# Side-chain replacements in a nanobody against ribosomal protein bS6

The target was small ribosomal subunit protein bS6: MRKYEMMVIIDPELKEEEIKNNIEKLKGIINKNEKGKIESIDEWGKRELAYEIKRKREGYYVIYYFESEPEILEDLKKELRLNKSFLRGLIVRR

The starting nanobody, numbered sequentially along its chain, was: EVQLVESGGGVVQPGGSLRLSCAASGFTWLIITMYWYRQAAGIERELIASIGYRGNTTYVDSVKGRFTISRDNSENTMYLQMNSLRAEDTGLYYCAAYVLGADDSDPLYWGQGTLVTVSS

Folding the sequences together gives this model.
């Protein structure tokens, strides 16, 4: 497994429960089939954006620290692309 | 543009100490995580320590208890206090930063490195 950091920005106008559901959805993808492991999650919460993203000036920031097999990254990228609740997602390998 | 400038490298005897600094400038957003990497001759560059915006830290086992990473968010500067230095700590030390940019899809920035030599 390789070590990664993922920052996501979630639509801040979603209900609190919807935000939490999206956080758990990404956790579920990382943990799928024992091919990944969460090290920690840092919920920063709502913060102002330096510019508009999809007509929003704020975002809900979450940082995931995890290990995974490479195929998990494809699942994460697919979810980030298709789920409109995510305004932005960035993954770096440590 | 984001620029990272390392300083504090030099020659030190075994058992000695050095303090490295990494100053970040030119960014318009947020530095999410800052990292120290080390590269010894003939070896792939390795992550040795990291510190997140909220102060969470990580270390590799070979430096735990000897190195301390810290961060001053008001000055956008990261530090590495290196104590009890050993010959195997010799190498180029790189600062890296994971930066959130508005229009930039390349979030990882690197300094040019500072040389640390531990020799008697």
């Amino acid at each position: 497994m390789r070590k990664y950091e993922m920052m996501v920005i979630i639509d801040p106008e979603l209900k609190e429960e919807e935000i939490k559901n999206n956080i758990e959805k990404l956790k579920g993808i990382i943990n799928k089939n024992e091919k990944g492991k969460i090290e920690s999650i840092d919920e920063w919460g709502k913060r102002e954006l330096a510019y508009e993203i999809k007509r929003k000036r704020e975002g809900y920031y979450v940082i995931y620290y995890f290990e995974s097999e490479p195929e998990i990254l494809e699942d994460l990228k697919k979810e980030l692309r298709l789920n409109k609740s995510f305004l932005r997602g960035l993954i770096v390998r440590r | 543009e984001v620029q990272l400038v390392e300083s504090g490298g030099g020659v030190v005897q075994p058992g000695g100490s050095l303090r490295l600094s990494c100053a970040a400038s030119g960014f318009t957003w947020l530095i999410i995580t800052m990292y120290w990497y080390r590269q010894a001759a003939g070896i792939e560059r390795e992550l040795i320590a990291s510190i997140g915006y909220r102060g969470n830290t990580t270390y590799v086992d070979s430096v735990k208890g000897r190195f301390t990473i810290s961060r001053d968010n008001s000055e956008n500067t990261m530090y590495l206090q290196m104590n009890s230095l050993r010959a195997e700590d010799t190498g180029l030390y790189y600062c890296a930063a994971y930066v959130l940019g508005a229009d930039d899809s390349d979030p990882l920035y690197w300094g040019q490195g500072t040389l640390v030599t531990v020799s008697s």

All structures and binding effects described here were predicted by computation, not measured.

Trial 1. In simulations of the complex, the T33K/P107W variant bound far less favorably than the starting design, which remained the running best. Binder Thr33 had hydrogen-bonded to target Glu5, and binder Pro107 had rested against target Val92. Both replacements added bulk and may have crowded the interface, but the variant could not be placed reliably.

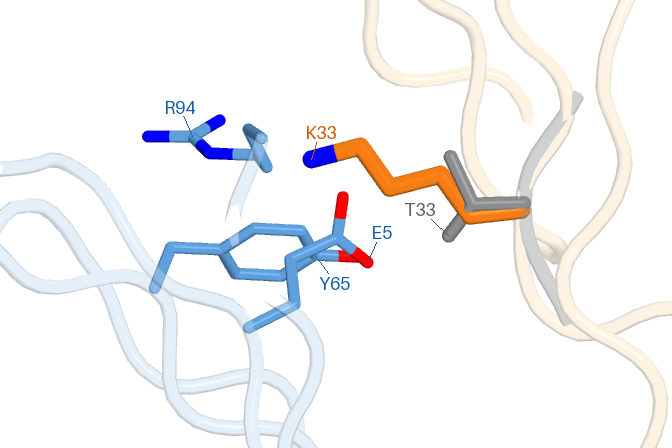
T33K near target Glu5, Tyr65 and Arg94, with the old side chain gray, the new one orange and target residues blue. The close-ups each come from a single predicted structure, whose polar contacts are dashed; the discussion ignores those that don't recur across predictions.

Trial 2. With A102K and D103L, the nanobody was predicted to bind worse. In its CDR3 loop, Ala102 had touched target Tyr51, while Asp103 had no steady partner. No dependable pose emerged, though the more positive loop may have been unwelcome near target Arg88.

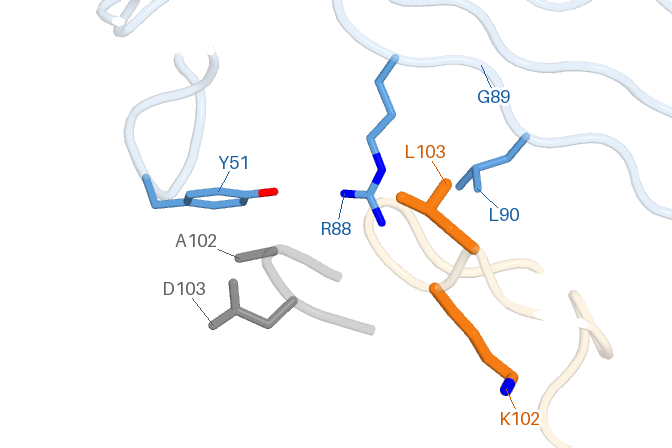
A102K and D103L near target Tyr51, Arg88 and Leu90.

Trial 3. The bottom line on T33Y with L100D was much poorer predicted binding. Binder Thr33 had bonded to target Glu5, and binder Leu100 had packed against target Met7, Tyr61 and Arg88. Burying a charge in place of leucine is usually costly, but the pose was uncertain and either replacement could have been responsible.

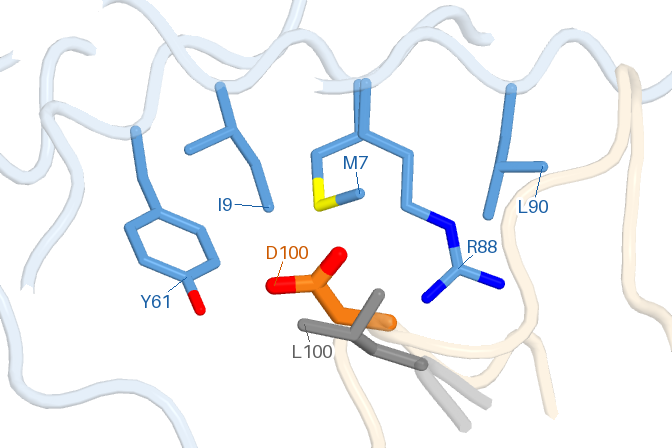
L100D near target Met7, Tyr61 and Arg88.

Trial 4. W29M with G101M counted as a large loss in modelled binding. Binder Trp29 had lain against target Ala50, and the backbone of binder Gly101 had hydrogen-bonded to target Arg88. Losing a broad ring or glycine's flexibility may have mattered, although the new contacts were unresolved.

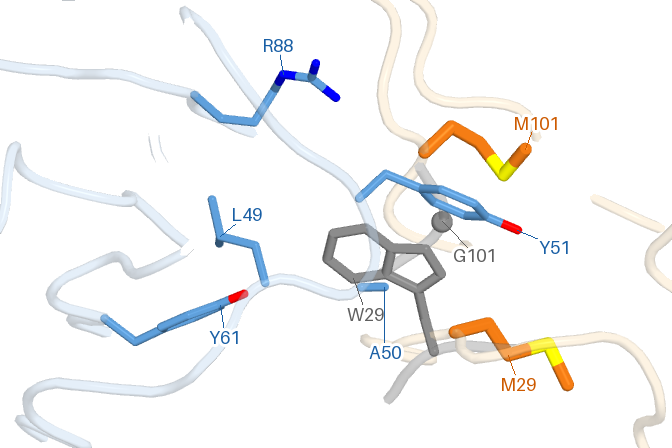
W29M and G101M near target Ala50, Tyr51 and Arg88.

Trial 5. P107N was flagged for a predicted affinity loss. It put a polar amide where the binder's proline had met target Val92. Asparagine plausibly suited that nonpolar neighbor poorly, but no trustworthy pose confirmed this.

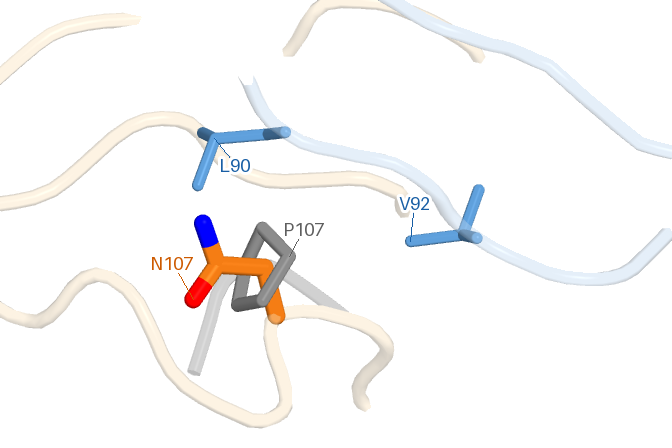
P107N near target Leu90 and Val92.

Trial 6. For G101S/P107G versus the running best, the predicted advantage went to the variant, and both replacements were carried forward. Binder Ser101 only grazed target Tyr51 and Arg88, without the earlier backbone hydrogen bond, and binder Gly107 gave up target Val92. Other packing shifted too, and binder Asp106 gained a salt bridge to target Arg88 and contact with target Leu90. CDR3 may have settled into a better arrangement, though neither replacement was tested alone.

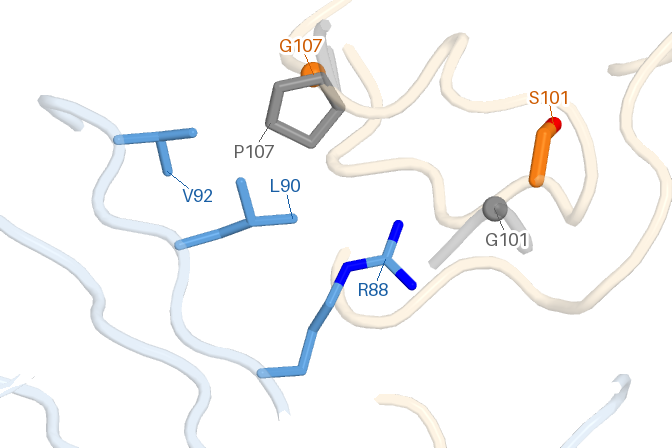
G101S and P107G near target Arg88, Leu90 and Val92.

Trial 7. In simulations, the R54M/L108Q variant bound far less favorably than the running best. Binder Arg54, in CDR2, had formed a salt bridge with target Asp42 and leaned on target Trp44, while binder Leu108 had only brushed the target. The variant's placement was unclear, but methionine's lack of a hydrogen-bond donor for the aspartate may have contributed.

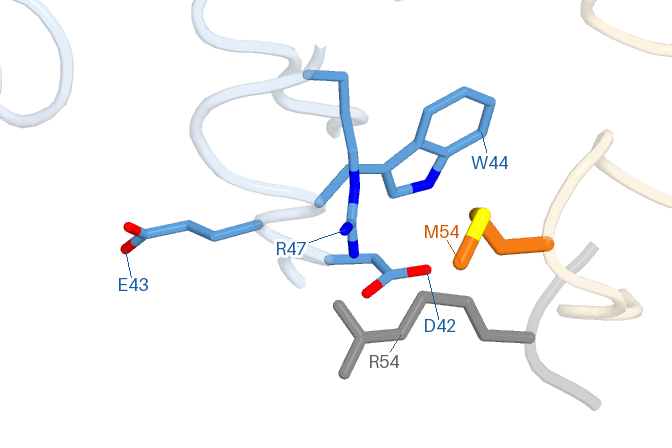
R54M near target Asp42 and Trp44.

Trial 8. With Y53R, the nanobody was expected to bind much worse. Binder Tyr53 had packed against target Trp44. Arginine yielded no reliable pose, suggesting that a flexible, charged chain was a poor substitute for the ring, particularly near the like charge of target Arg47.

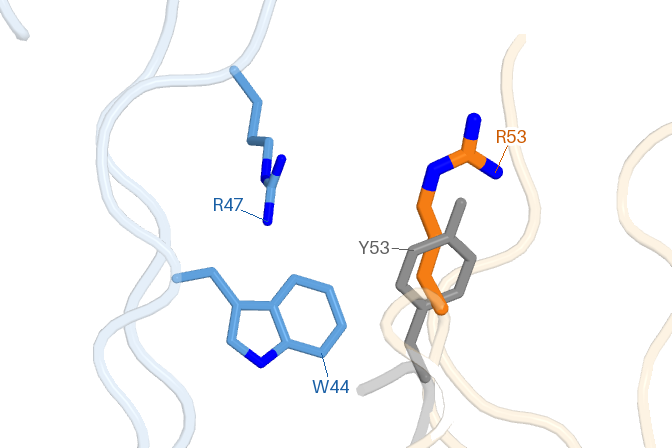
Y53R near target Trp44 and Arg47.

Trial 9. The verdict on Y98W was greatly improved predicted binding, and it joined the running best. Binder Tyr98, in CDR3, had packed against target Glu5, Met7, Leu90 and Val92 and hydrogen-bonded to the target backbone. Tryptophan lost those bonds but kept the packing and reached target Met6 and Ile91, while binder Tyr53 engaged target Arg47. These strands apparently rewarded a hydrophobic ring more than a hydroxyl.

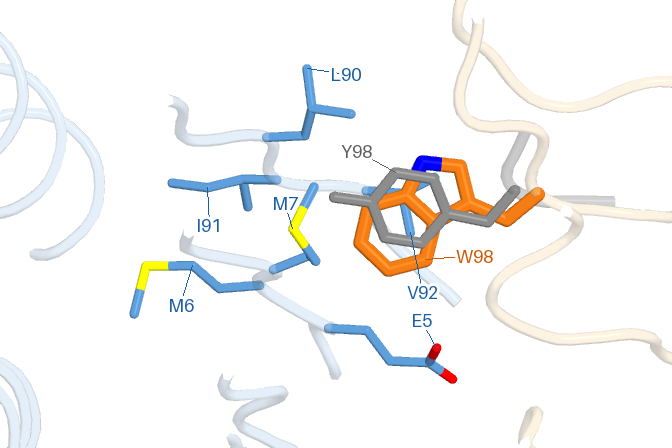
Y98W near target Glu5, Met6, Met7, Leu90, Ile91 and Val92.

Trial 10. N56Y with W98I rated as a heavy loss in computed binding. Binder Tyr56 lost asparagine's hydrogen bond to target Tyr65 and found no steady partner. Of the tryptophan's contacts, binder Ile98 kept only target Glu5 and Val92. Hydrophobicity without a broad ring may have been insufficient, although the two effects were not separated.

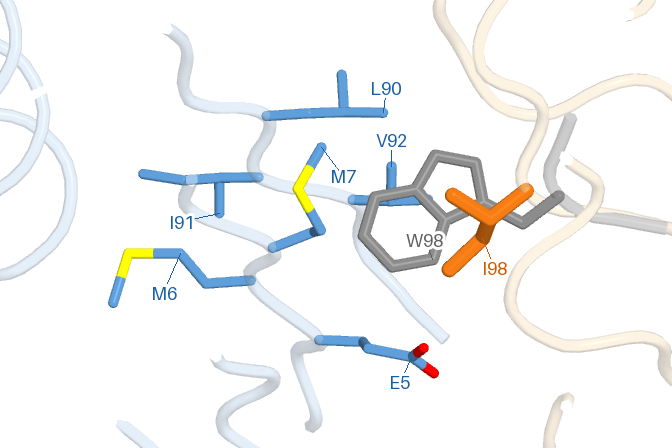
W98I near target Glu5, Met7, Leu90 and Val92.

Trial 11. R54K with L100R drew a flag for a large predicted drop in affinity. Binder Arg54 had engaged target Asp42, Glu43 and Trp44, and binder Leu100 had covered target Met7 and Leu90. Lysine preserved a charge, whereas the new arginine brought one to a greasy patch. That seemed the likelier problem, but there was no credible pose to inspect.

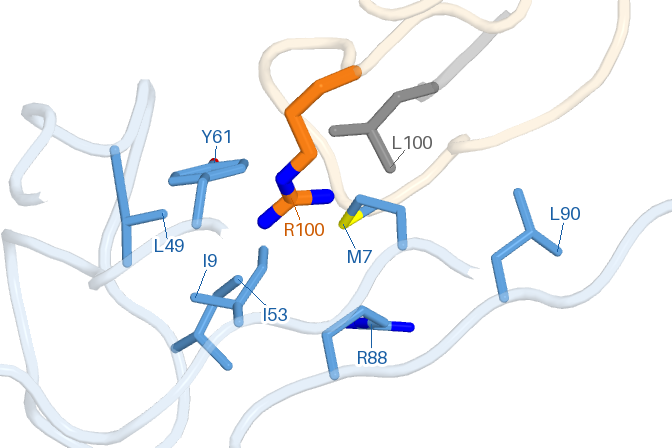
L100R near target Met7, Arg88 and Leu90.

Trial 12. Between W29M/L30V and the running best, predictions strongly favored the running best. Binder Trp29, in CDR1, had spread across target Ile9, Leu49, Ala50 and Tyr51 and hydrogen-bonded to target Tyr61. Methionine held none of these. Binder Val30 met target Ala50 rather than Trp44, and binder Thr33 lost target Glu5, suggesting that the loop had slipped.

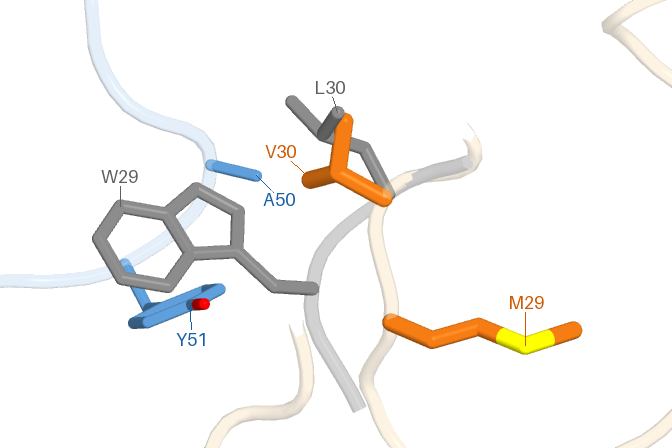
W29M and L30V near target Ala50 and Tyr51.

Trial 13. In the modelled complex, the L30W/N56Y variant bound far less favorably than the running best. Binder residue 30 left target Trp44 for Tyr61, while binder Tyr56 bonded to target Glu39 and packed against target Ser40 and Tyr65. Binder Trp29 and Tyr53 each lost a hydrogen bond, so the larger rings may have gained contacts at their neighbors' expense.

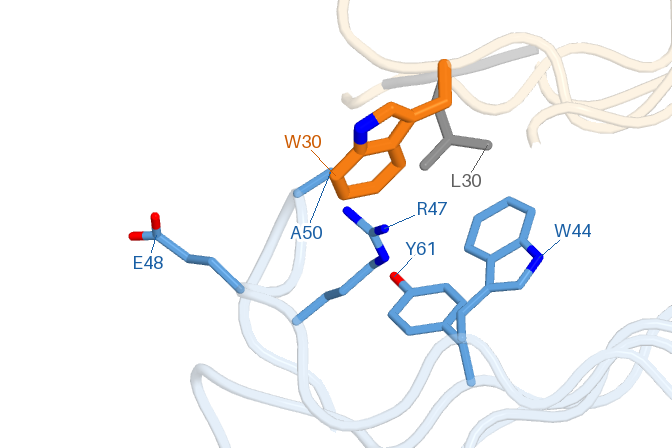
L30W near target Trp44, Arg47 and Tyr61.

Trial 14. With A102W and D106V, the nanobody was predicted to bind much worse. Binder Trp102 merely skimmed target Ala50 and Tyr51, whereas alanine had packed against the latter. Binder Val106 kept target Leu90 but lost the salt bridge to target Arg88. That loss, along with disrupted contacts at binder Trp29, may explain the result.

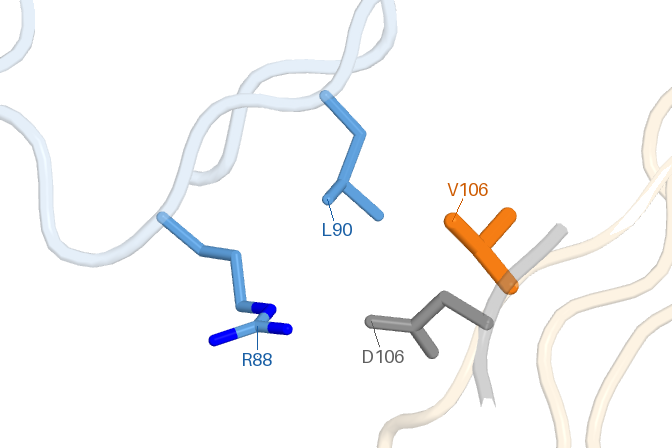
D106V near target Arg88 and Leu90.

Trial 15. R54T with W98F was a winner for predicted binding and became the running best. Binder Thr54 traded the salt bridge to target Asp42 for a hydrogen bond and stayed against target Trp44. Binder Phe98 kept target Glu5, Met7, Leu90 and Val92. Binder Ile32 regained target Trp44, and binder Thr33 bonded to target Tyr65. Together, the smaller side chains may have let CDR1 seat better.

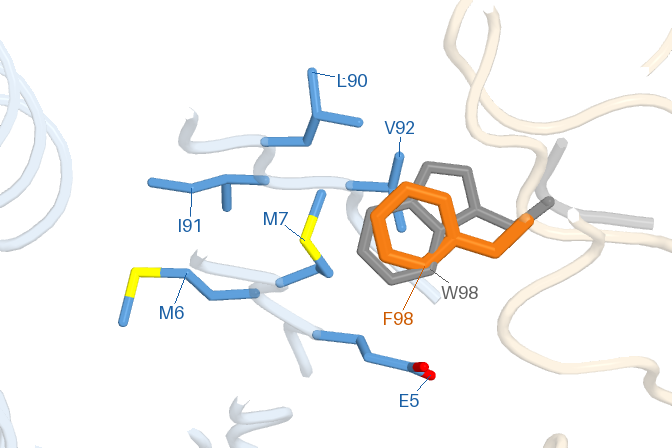
W98F near target Glu5, Met7, Leu90 and Val92.

Trial 16. F98D was flagged for a steep loss of predicted affinity, with no convincing pose. It removed the binder ring covering target Met7, Leu90 and Val92. Aspartate probably suited that nonpolar surface badly and may also have repelled target Glu5.

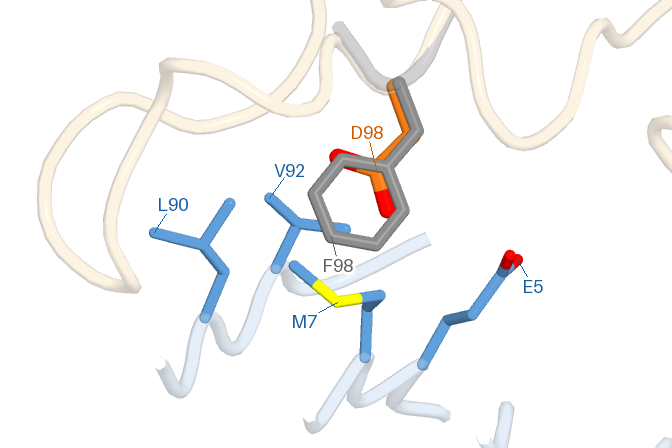
F98D near target Glu5, Met7, Leu90 and Val92.

Trial 17. For W29S/T54S against the running best, the computed advantage lay heavily with the running best. Binder Ser29 lost the packing against target Leu49, Ala50 and Tyr51. Binder Ser54 still bonded to target Asp42 but no longer touched target Trp44. Both serines probably offered too little nonpolar surface.

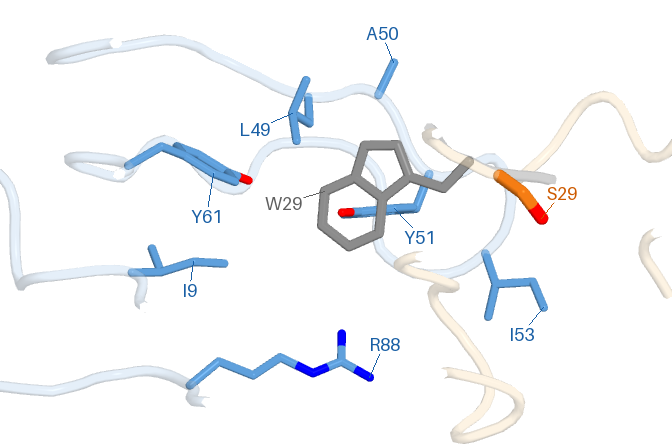
W29S near target Leu49, Ala50 and Tyr51.

The best design overall came from trial 15 and was predicted to bind far better than the start. It differed by R54T, Y98F, G101S and P107G: EVQLVESGGGVVQPGGSLRLSCAASGFTWLIITMYWYRQAAGIERELIASIGYTGNTTYVDSVKGRFTISRDNSENTMYLQMNSLRAEDTGLYYCAAFVLSADDSDGLYWGQGTLVTVSS

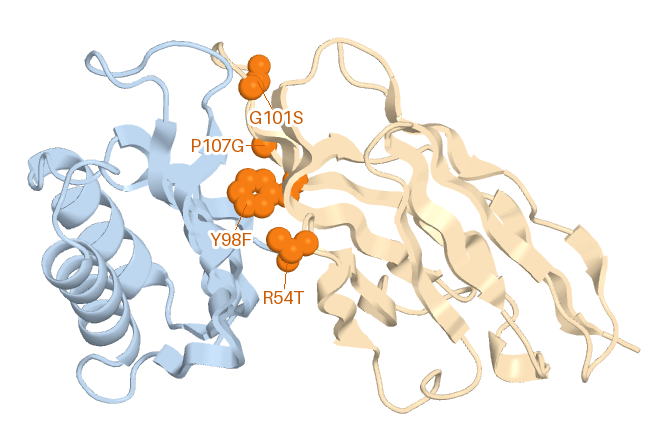
The final complex, with the target pale blue, the binder pale orange and side chains that differ from the start as orange spheres.

Against this target, the predictions favored a hydrophobic aromatic ring, phenylalanine or tryptophan, at binder position 98, over target Met7, Leu90 and Val92. They also favored tyrosine at binder position 53, against target Trp44 and Arg47. Single replacements supported both preferences.

Paired replacements gave less certain guidance. The favored binders kept Trp29 on the target's Leu49–Tyr51 loop, Leu30 on target Trp44 and Leu100 on target Met7. They used compact polar side chains elsewhere: binder Thr33, Thr54, Asn56 and Asp106 met target Glu5, Asp42, Tyr65 and Arg88, respectively. Binder positions 101, 102 and 107 were small. The predictions argued against charges on the hydrophobic patch, removal of the aromatic anchors, and bulky rings where smaller residues already fitted.